Side-chain changes in a minibinder against a DUF4258 domain-containing protein

The target is a DUF4258 domain-containing protein from Peptostreptococcaceae.

Target sequence: MIESLAEKIIRKNFEEGNYEITTHAFERMNERMIDIDDVERCVVQGETIEFQKDIDTKDIKVLFQEDTEDIPEFYVVVKASYDMPSIVTVCRTDSEVWECIDNVLRRKERFRR

Starting minibinder sequence: QDRDERIRRALERARRRGGNFRFVDDDDENSGASASTAQFFAAILHTLVEEIRRQSGGDSQAIAALEAILMREIIDWLRDDDDPDALLAAQ

Predicted structure:
């Protein structure tokens, strides 16, 4: 329940344009050639591929894959917040770590824990 | 300081594209237990309990059931995985 609520609240806030970008995430976007329009489309329309809990802060992080009919080439990590979610980072998909099944990324079993 | 000005200009360009987003310092993200996450849980608990109150016409049993479910899920999320008491309870 908490994970699906976080996902829905994040998407709604991104649809309304209410979110934050960390300096770290912005630098990763520039290095990885992913612009803000790509990120917004990813969070609003992309499939959710993973939920993560930060060990120290207990932050809820949600991973959204690129919205594409091809193999997704990046995903966006968002920290849940009720009114202003924060983009934590943006990652290019590493085929050593991720596999694509029915156009949805899934972390390979040897990298899940 | 020059970084602050670069960030400000990037935000203004993005606002012209229609977004309300803003840049935040990395230090705010990395502080220990997150006040934002605690506020998220408080807000979803309050909002969902009040929504059931409205839909059910104040049915105290329905309200208590939702609140108990949400509170248990929140507590489980906040629990440290390596807590010895949690490990014993999982057995």
């Amino acid at each position: 329940m908490i994970e699906s609520l976080a996902e829905k609240i994040i998407r709604k806030n991104f649809e309304e344009g209410n979110y934050e970008i960390t300096t770290h995430a912005f630098e990763r976007m520039n290095e990885r050639m992913i612009d803000i329009d790509d990120v917004e489309r990813c969070v609003v329309q992309g499939e959710t591929i993973e939920f993560q809990k930060d060990i120290d802060t207990k932050d809820i992080k949600v991973l959204f894959q690129e919205d594409t009919e091809d193999i997704p080439e990046f995903y966006v990590v968002v920290k849940a917040s009720y009114d202003m979610p924060s983009i934590v980072t943006v990652c290019r998909t590493d085929s050593e770590v991720w596999e694509c099944i029915d156009n949805v990324l899934r972390r390979k079993e040897r990298f899940r824990r | 300081q020059d970084r602050d000005e670069r960030i400000r200009r990037a935000l203004e360009r993005a606002r012209r594209r229609g977004g309300n987003f803003r840049f935040v310092d990395d230090d705010d993200e990395n502080s220990g237990a997150s006040a934002s996450t605690a506020q998220f849980f408080a807000a979803i608990l309050h909002t969902l309990v009040e929504e059931i109150r409205r839909q059910s016409g104040g049915d105290s049993q329905a309200i208590a059931a939702l609140e108990a479910i949400l509170m248990r899920e929140i507590i489980d999320w906040l629990r440290d995985d390596d807590d010895p008491d949690a490990l014993l309870a999982a057995q």

All structures and binding outcomes described here are computed, and none has been checked by experiment.

Mutant 1. The binder bearing Trp77→Tyr is predicted to hold the target less well than the starting design. In the binder's third helix, Trp77 lies against target Glu3, Lys53 and Ile60. Tyrosine keeps the backbone hydrogen bonds but trades Glu3 for Ile2, and binder Asp80 loses its salt bridge to target Lys58. The larger indole probably fills this site better, and tryptophan stays.

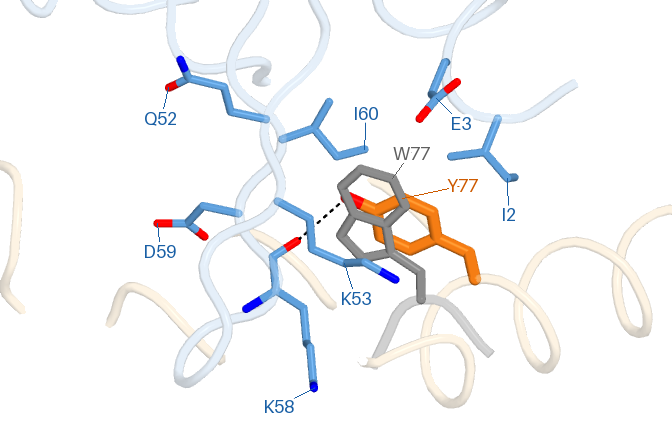
Trp77→Tyr, with the old side chain in gray, the new one in orange, and target residues including Ile2, Glu3, Lys53 and Ile60 in blue. Only one of the repeated predictions is pictured each time, with dashes for its possible hydrogen bonds; the text goes by what most predictions agree on, which may be fewer bonds.

Mutant 2. The expected effect of Phe40→Thr/Trp77→Tyr is much weaker binding. Phe40, in the binder's second helix, nestles among target Ala6, Ile9, Ile60, Ser81 and Tyr82. The mutant cannot be placed reliably, so its contacts are unknown. Since the tyrosine alone costs less, the further loss suggests that small, polar threonine cannot fill this largely hydrophobic pocket. Both changes are dropped.

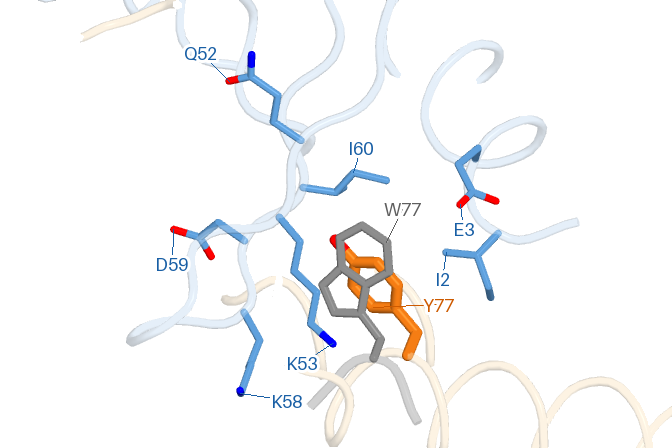
The Trp77→Tyr change of this pair, near target Glu3, Lys53 and Ile60.

Mutant 3. If Ile44→Val/Trp77→Tyr is introduced, predicted binding is impaired. In the second helix, valine touches target Tyr82 just as isoleucine does, while binder Tyr77 again gives up target Glu3, despite added contact with Ile2 and Lys58. The result resembles that of the tyrosine alone, which could account for it. The starting design is retained.

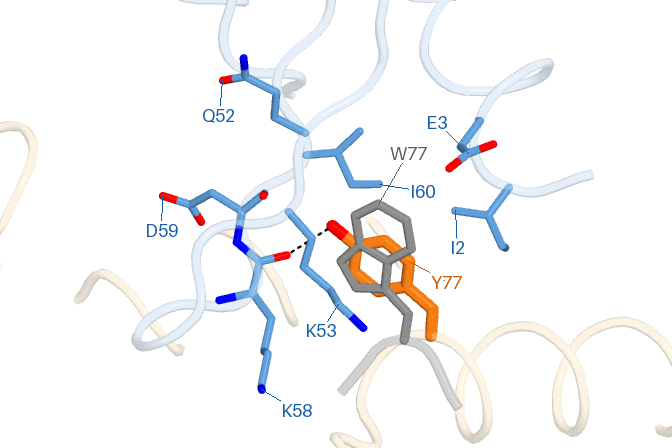
Trp77→Tyr among target Ile2, Glu3, Lys53, Lys58 and Ile60.

Mutant 4. According to the model, Asn20→Glu/Gly32→Ala likely has little effect on binding. Both original loop residues only graze the target. Binder Glu20 gains backbone hydrogen bonds with target Asn18 and Tyr19 and leans on Met84, whereas Ala32 makes no lasting contact and binder Glu73 stops packing against target Met1. The new contacts bring no net benefit, and neither change is kept.

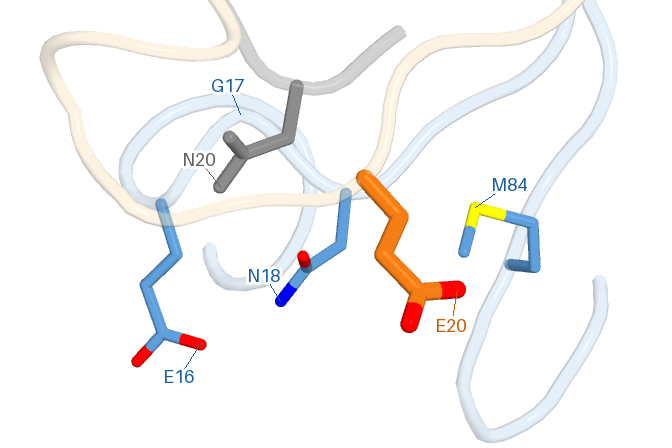
Asn20→Glu beside target Glu16, Gly17, Asn18 and Met84.

Mutant 5. The binder bearing Ala33→Leu is predicted to stick to the target better than the starting design. Alanine in this binder loop merely brushes target Asp56 and Thr57. Leucine reaches target Lys58, and binder Asn30 settles against target Thr57. The longer side chain plausibly covers the hydrocarbon part of the lysine and steadies the loop. This becomes the best design so far.

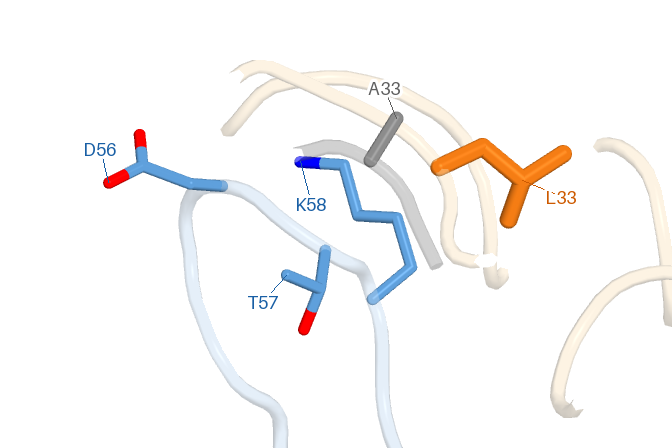
Ala33→Leu beside target Asp56, Thr57 and Lys58.

Mutant 6. With Leu33 in place, the expected effect of Trp77→Tyr is that binding gets much weaker. Tyrosine packs against the same target residues as tryptophan here, but loses the hydrogen bond to the backbone of target Lys58, and binder Asn30 parts from target Thr57. The lost contacts vary between backgrounds, which suggests a generally poorer fit of the phenol ring. The change is rejected.

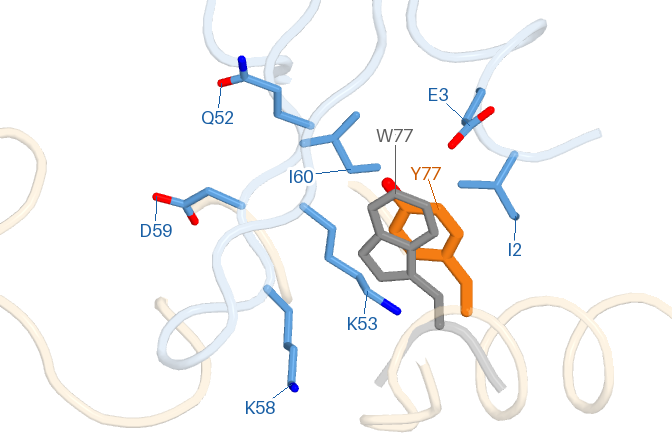
Trp77→Tyr with target Lys53, Lys58, Asp59 and Ile60.

Mutant 7. If Phe23→Leu/Asp80→Thr is introduced, computed binding is essentially unchanged. On the binder's strand, leucine preserves the packing of phenylalanine against target Ile21 and Phe26. In the loop after the third helix, threonine gives up the salt bridge to target Lys58. Neither the aromatic ring nor that charge pair appears essential, but the changes are not carried forward.

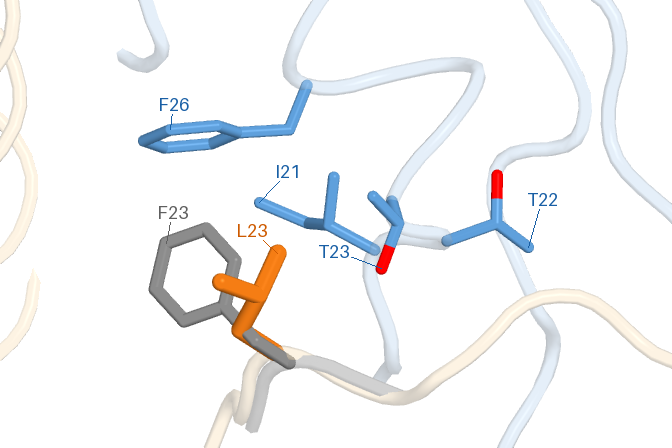
Phe23→Leu next to target Ile21, Thr22, Thr23 and Phe26.

Mutant 8. The model indicates that Asp85→Asn likely leaves binding as it is. Neither side chain makes a stable target contact from this position in the fourth helix, so removing the charge presumably matters little. Small shifts in the contacts of binder Asp26 and Asn30 have no evident consequence, and the best design so far stands.

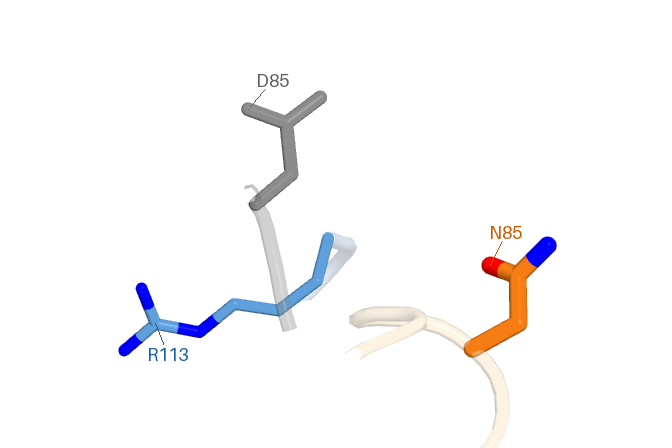
Asp85→Asn with target Arg113, the old binder superimposed on the new pose.

Mutant 9. The binder bearing Leu87→Glu is predicted to bind about as well as the best design so far. This fourth-helix position stays clear of the target whether hydrophobic or charged, and no contacts change elsewhere. Leucine is retained.

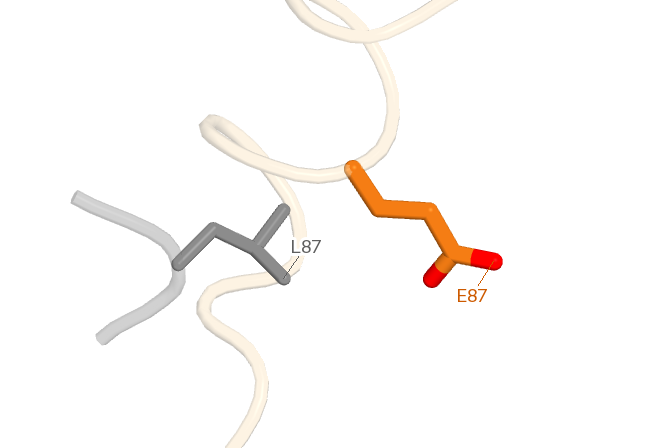
Leu87→Glu, with the old binder laid onto the new pose and no target residue near enough to draw.

Mutant 10. The expected effect of Arg17→Met is that binding gets neither stronger nor weaker. Arg17, in the binder's first helix, forms a salt bridge with target Glu40, whereas methionine finds no steady partner. Salt bridges open to water often contribute little, which may be the case here. The change is not kept.

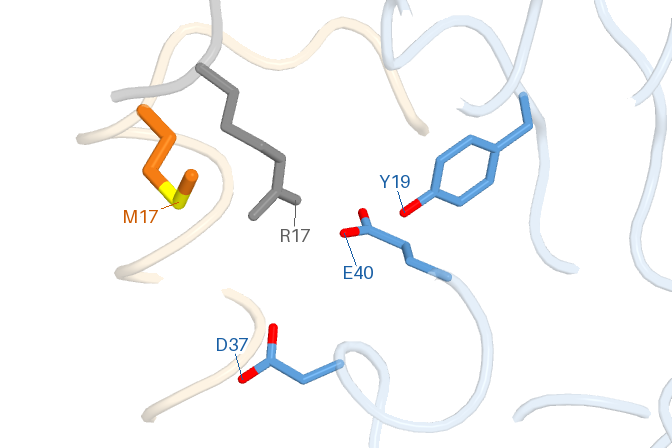
Arg17→Met near target Tyr19, Asp37 and Glu40.

Mutant 11. If Ser34→Ile/Glu73→Arg is introduced, predicted binding is severely impaired. Binder Ser34, in a loop, hydrogen-bonds to target Asp59 and pairs backbones with Thr57, while Glu73 of the third helix rests on target Met1 and Ile2. No trustworthy arrangement emerges for the mutant. Isolated effects are unknown, so the lost hydroxyl, the reversed charge near the target's amino terminus, or both may be responsible. The pair is discarded.

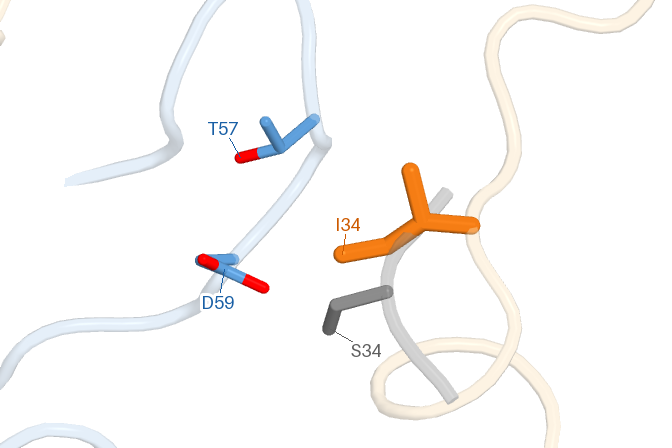
Ser34→Ile with target Thr57 and Asp59.

Mutant 12. By the model's account, Ile7→Gln/Asp85→Asn likely enhances binding greatly. Ile7, in the binder's first helix, touches only target Phe26. Glutamine keeps that contact, adds target Asp35, and hydrogen-bonds to target Asn30 and the backbone of Ile34 and Ile36. Nearby, binder Arg6 gains salt bridges to target Asp35 and Asp38, and binder Ala10 meets Asp35. Because Asp85→Asn alone is neutral in mutant 8, the gain probably comes from glutamine, whose amide can satisfy polar groups that isoleucine cannot. Both changes enter the best design so far.

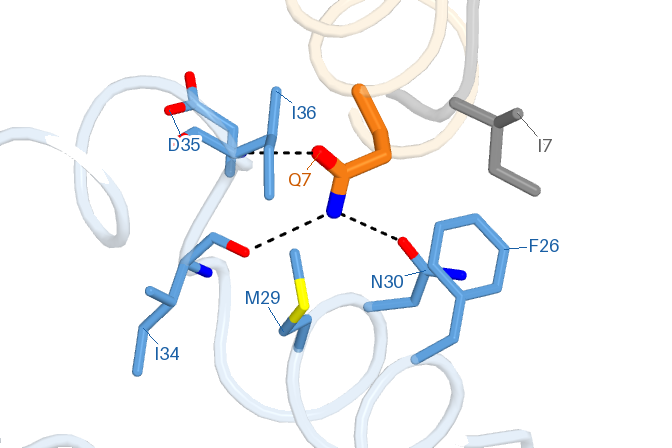
Ile7→Gln among target Phe26, Asn30, Ile34, Asp35 and Ile36, the old binder superimposed on the new pose.

Mutant 13. The binder bearing Ile44→Val is predicted to hold the target as well as the best design so far. Both branched side chains lie against target Tyr82, so the extra carbon of isoleucine seems dispensable. This supports attributing the loss in mutant 3 to the change at binder position 77. Isoleucine stays.

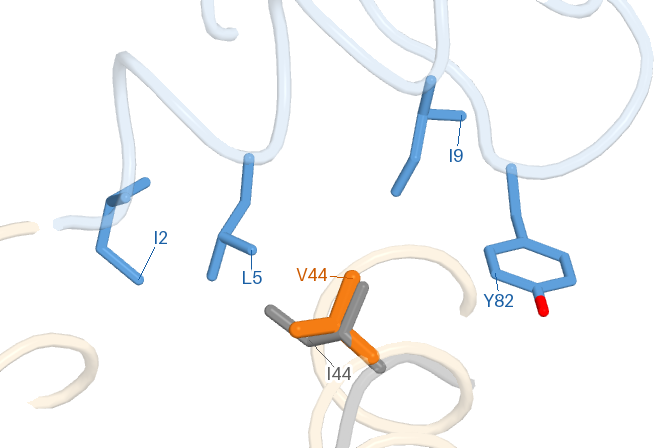
Ile44→Val near target Ile2, Leu5, Ile9 and Tyr82.

Mutant 14. The expected effect of Phe41→Leu/His46→Arg, both in the second helix, is weaker binding. Binder Phe41 spans target Ile2 and Ile60, but leucine reaches only Ile2. Among other shifts, binder Glu73 loses target Ile2, and Trp77 loses its hydrogen bond to the backbone of target Lys58. Position 46 has no stable contact before or after, making the lost ring the likelier, though unproven, cause. Neither change is kept.

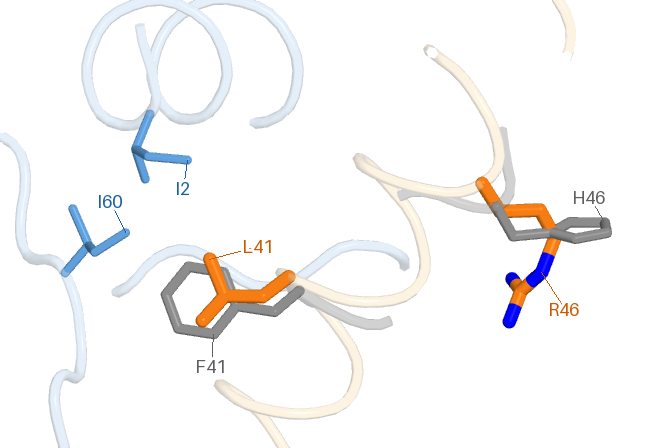
Phe41→Leu/His46→Arg with target Ile2 and Ile60.

Mutant 15. If Phe41→Val is introduced, modelled binding suffers. Valine maintains contact with neither target Ile2 nor Ile60. Binder Glu73 and Trp77 show the same losses as in mutant 14, and binder Ile44 shifts from target Tyr82 to Leu5. Both smaller replacements thus suggest that the phenyl ring bridges this hydrophobic patch and helps seat its neighbors. Phenylalanine is retained.

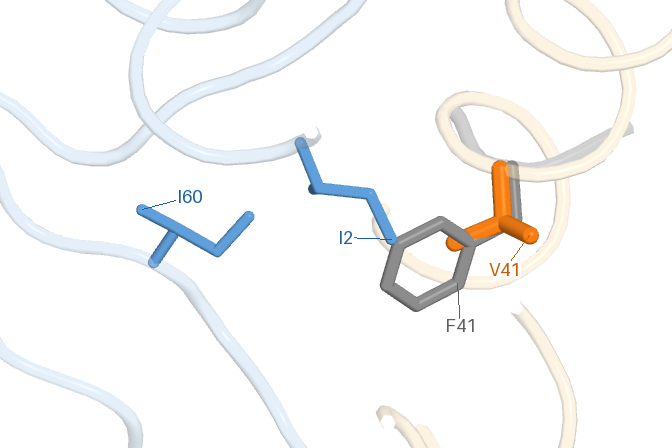
Phe41→Val with target Ile2 and Ile60.

Mutant 16. According to the model, Asp26→Thr/Leu70→Trp likely diminishes binding. Binder Asp26, in the loop after the strand, hydrogen-bonds to the backbone of target Thr23 and His24, whereas threonine only skims His24. In the third helix, tryptophan extends leucine's contact with target Met1 to Ile2 and Leu5. A carboxylate suits the exposed backbone amides at the start of a target helix, so its loss may outweigh the added packing, although the bulky tryptophan could also be at fault. Both changes are dropped.

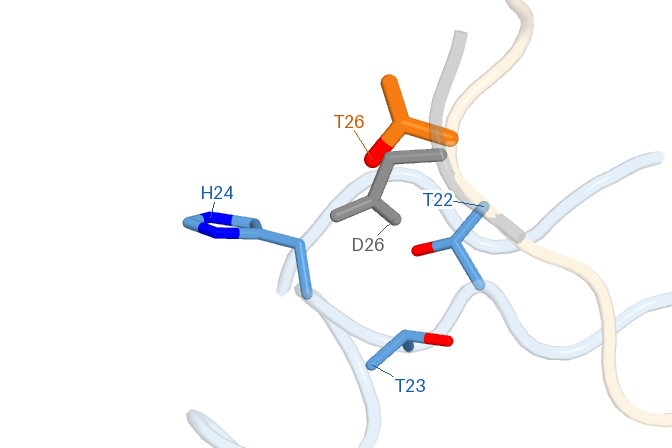
Asp26→Thr beside target Thr22, Thr23 and His24.

The best design overall is mutant 12, which carries Ile7→Gln/Ala33→Leu/Asp85→Asn. It is predicted to bind far better than the starting design, with a confidently modelled interface.

Final sequence: QDRDERQRRALERARRRGGNFRFVDDDDENSGLSASTAQFFAAILHTLVEEIRRQSGGDSQAIAALEAILMREIIDWLRDDDDPNALLAAQ

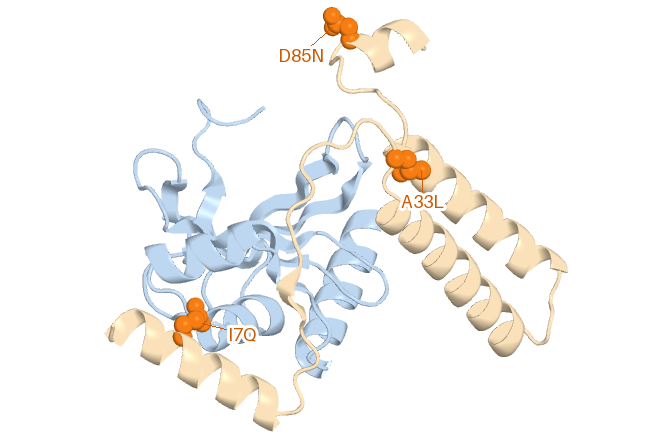
The whole final complex, with the target in pale blue, the binder in pale orange, and side chains that differ from the start as orange spheres.

For this target, the predictions favor a binder with large aromatic side chains at its hydrophobic center: Phe40 in the pocket by target Ile9 and Tyr82, Phe41 across target Ile2 and Ile60, and Trp77 against target Lys53 and Ile60. They also favor glutamine at binder position 7, hydrogen-bonding to target Asn30 and nearby backbone, and leucine at position 33, reaching target Lys58. The binder's strand pairs with the target's backbone around Ile21. Binder Asp26, Ser34 and Glu73 are best preserved, although the evidence for them, as for Phe40, comes only from paired changes.

Somewhat smaller hydrophobic residues appear tolerated at binder positions 23 and 44, and the changes tried at 17, 80, 85 and 87 make little predicted difference. What the predictions disfavor is shrinking the central aromatics, even from tryptophan to tyrosine, and, less certainly, removing the short polar side chains that tie the binder's loop to the target.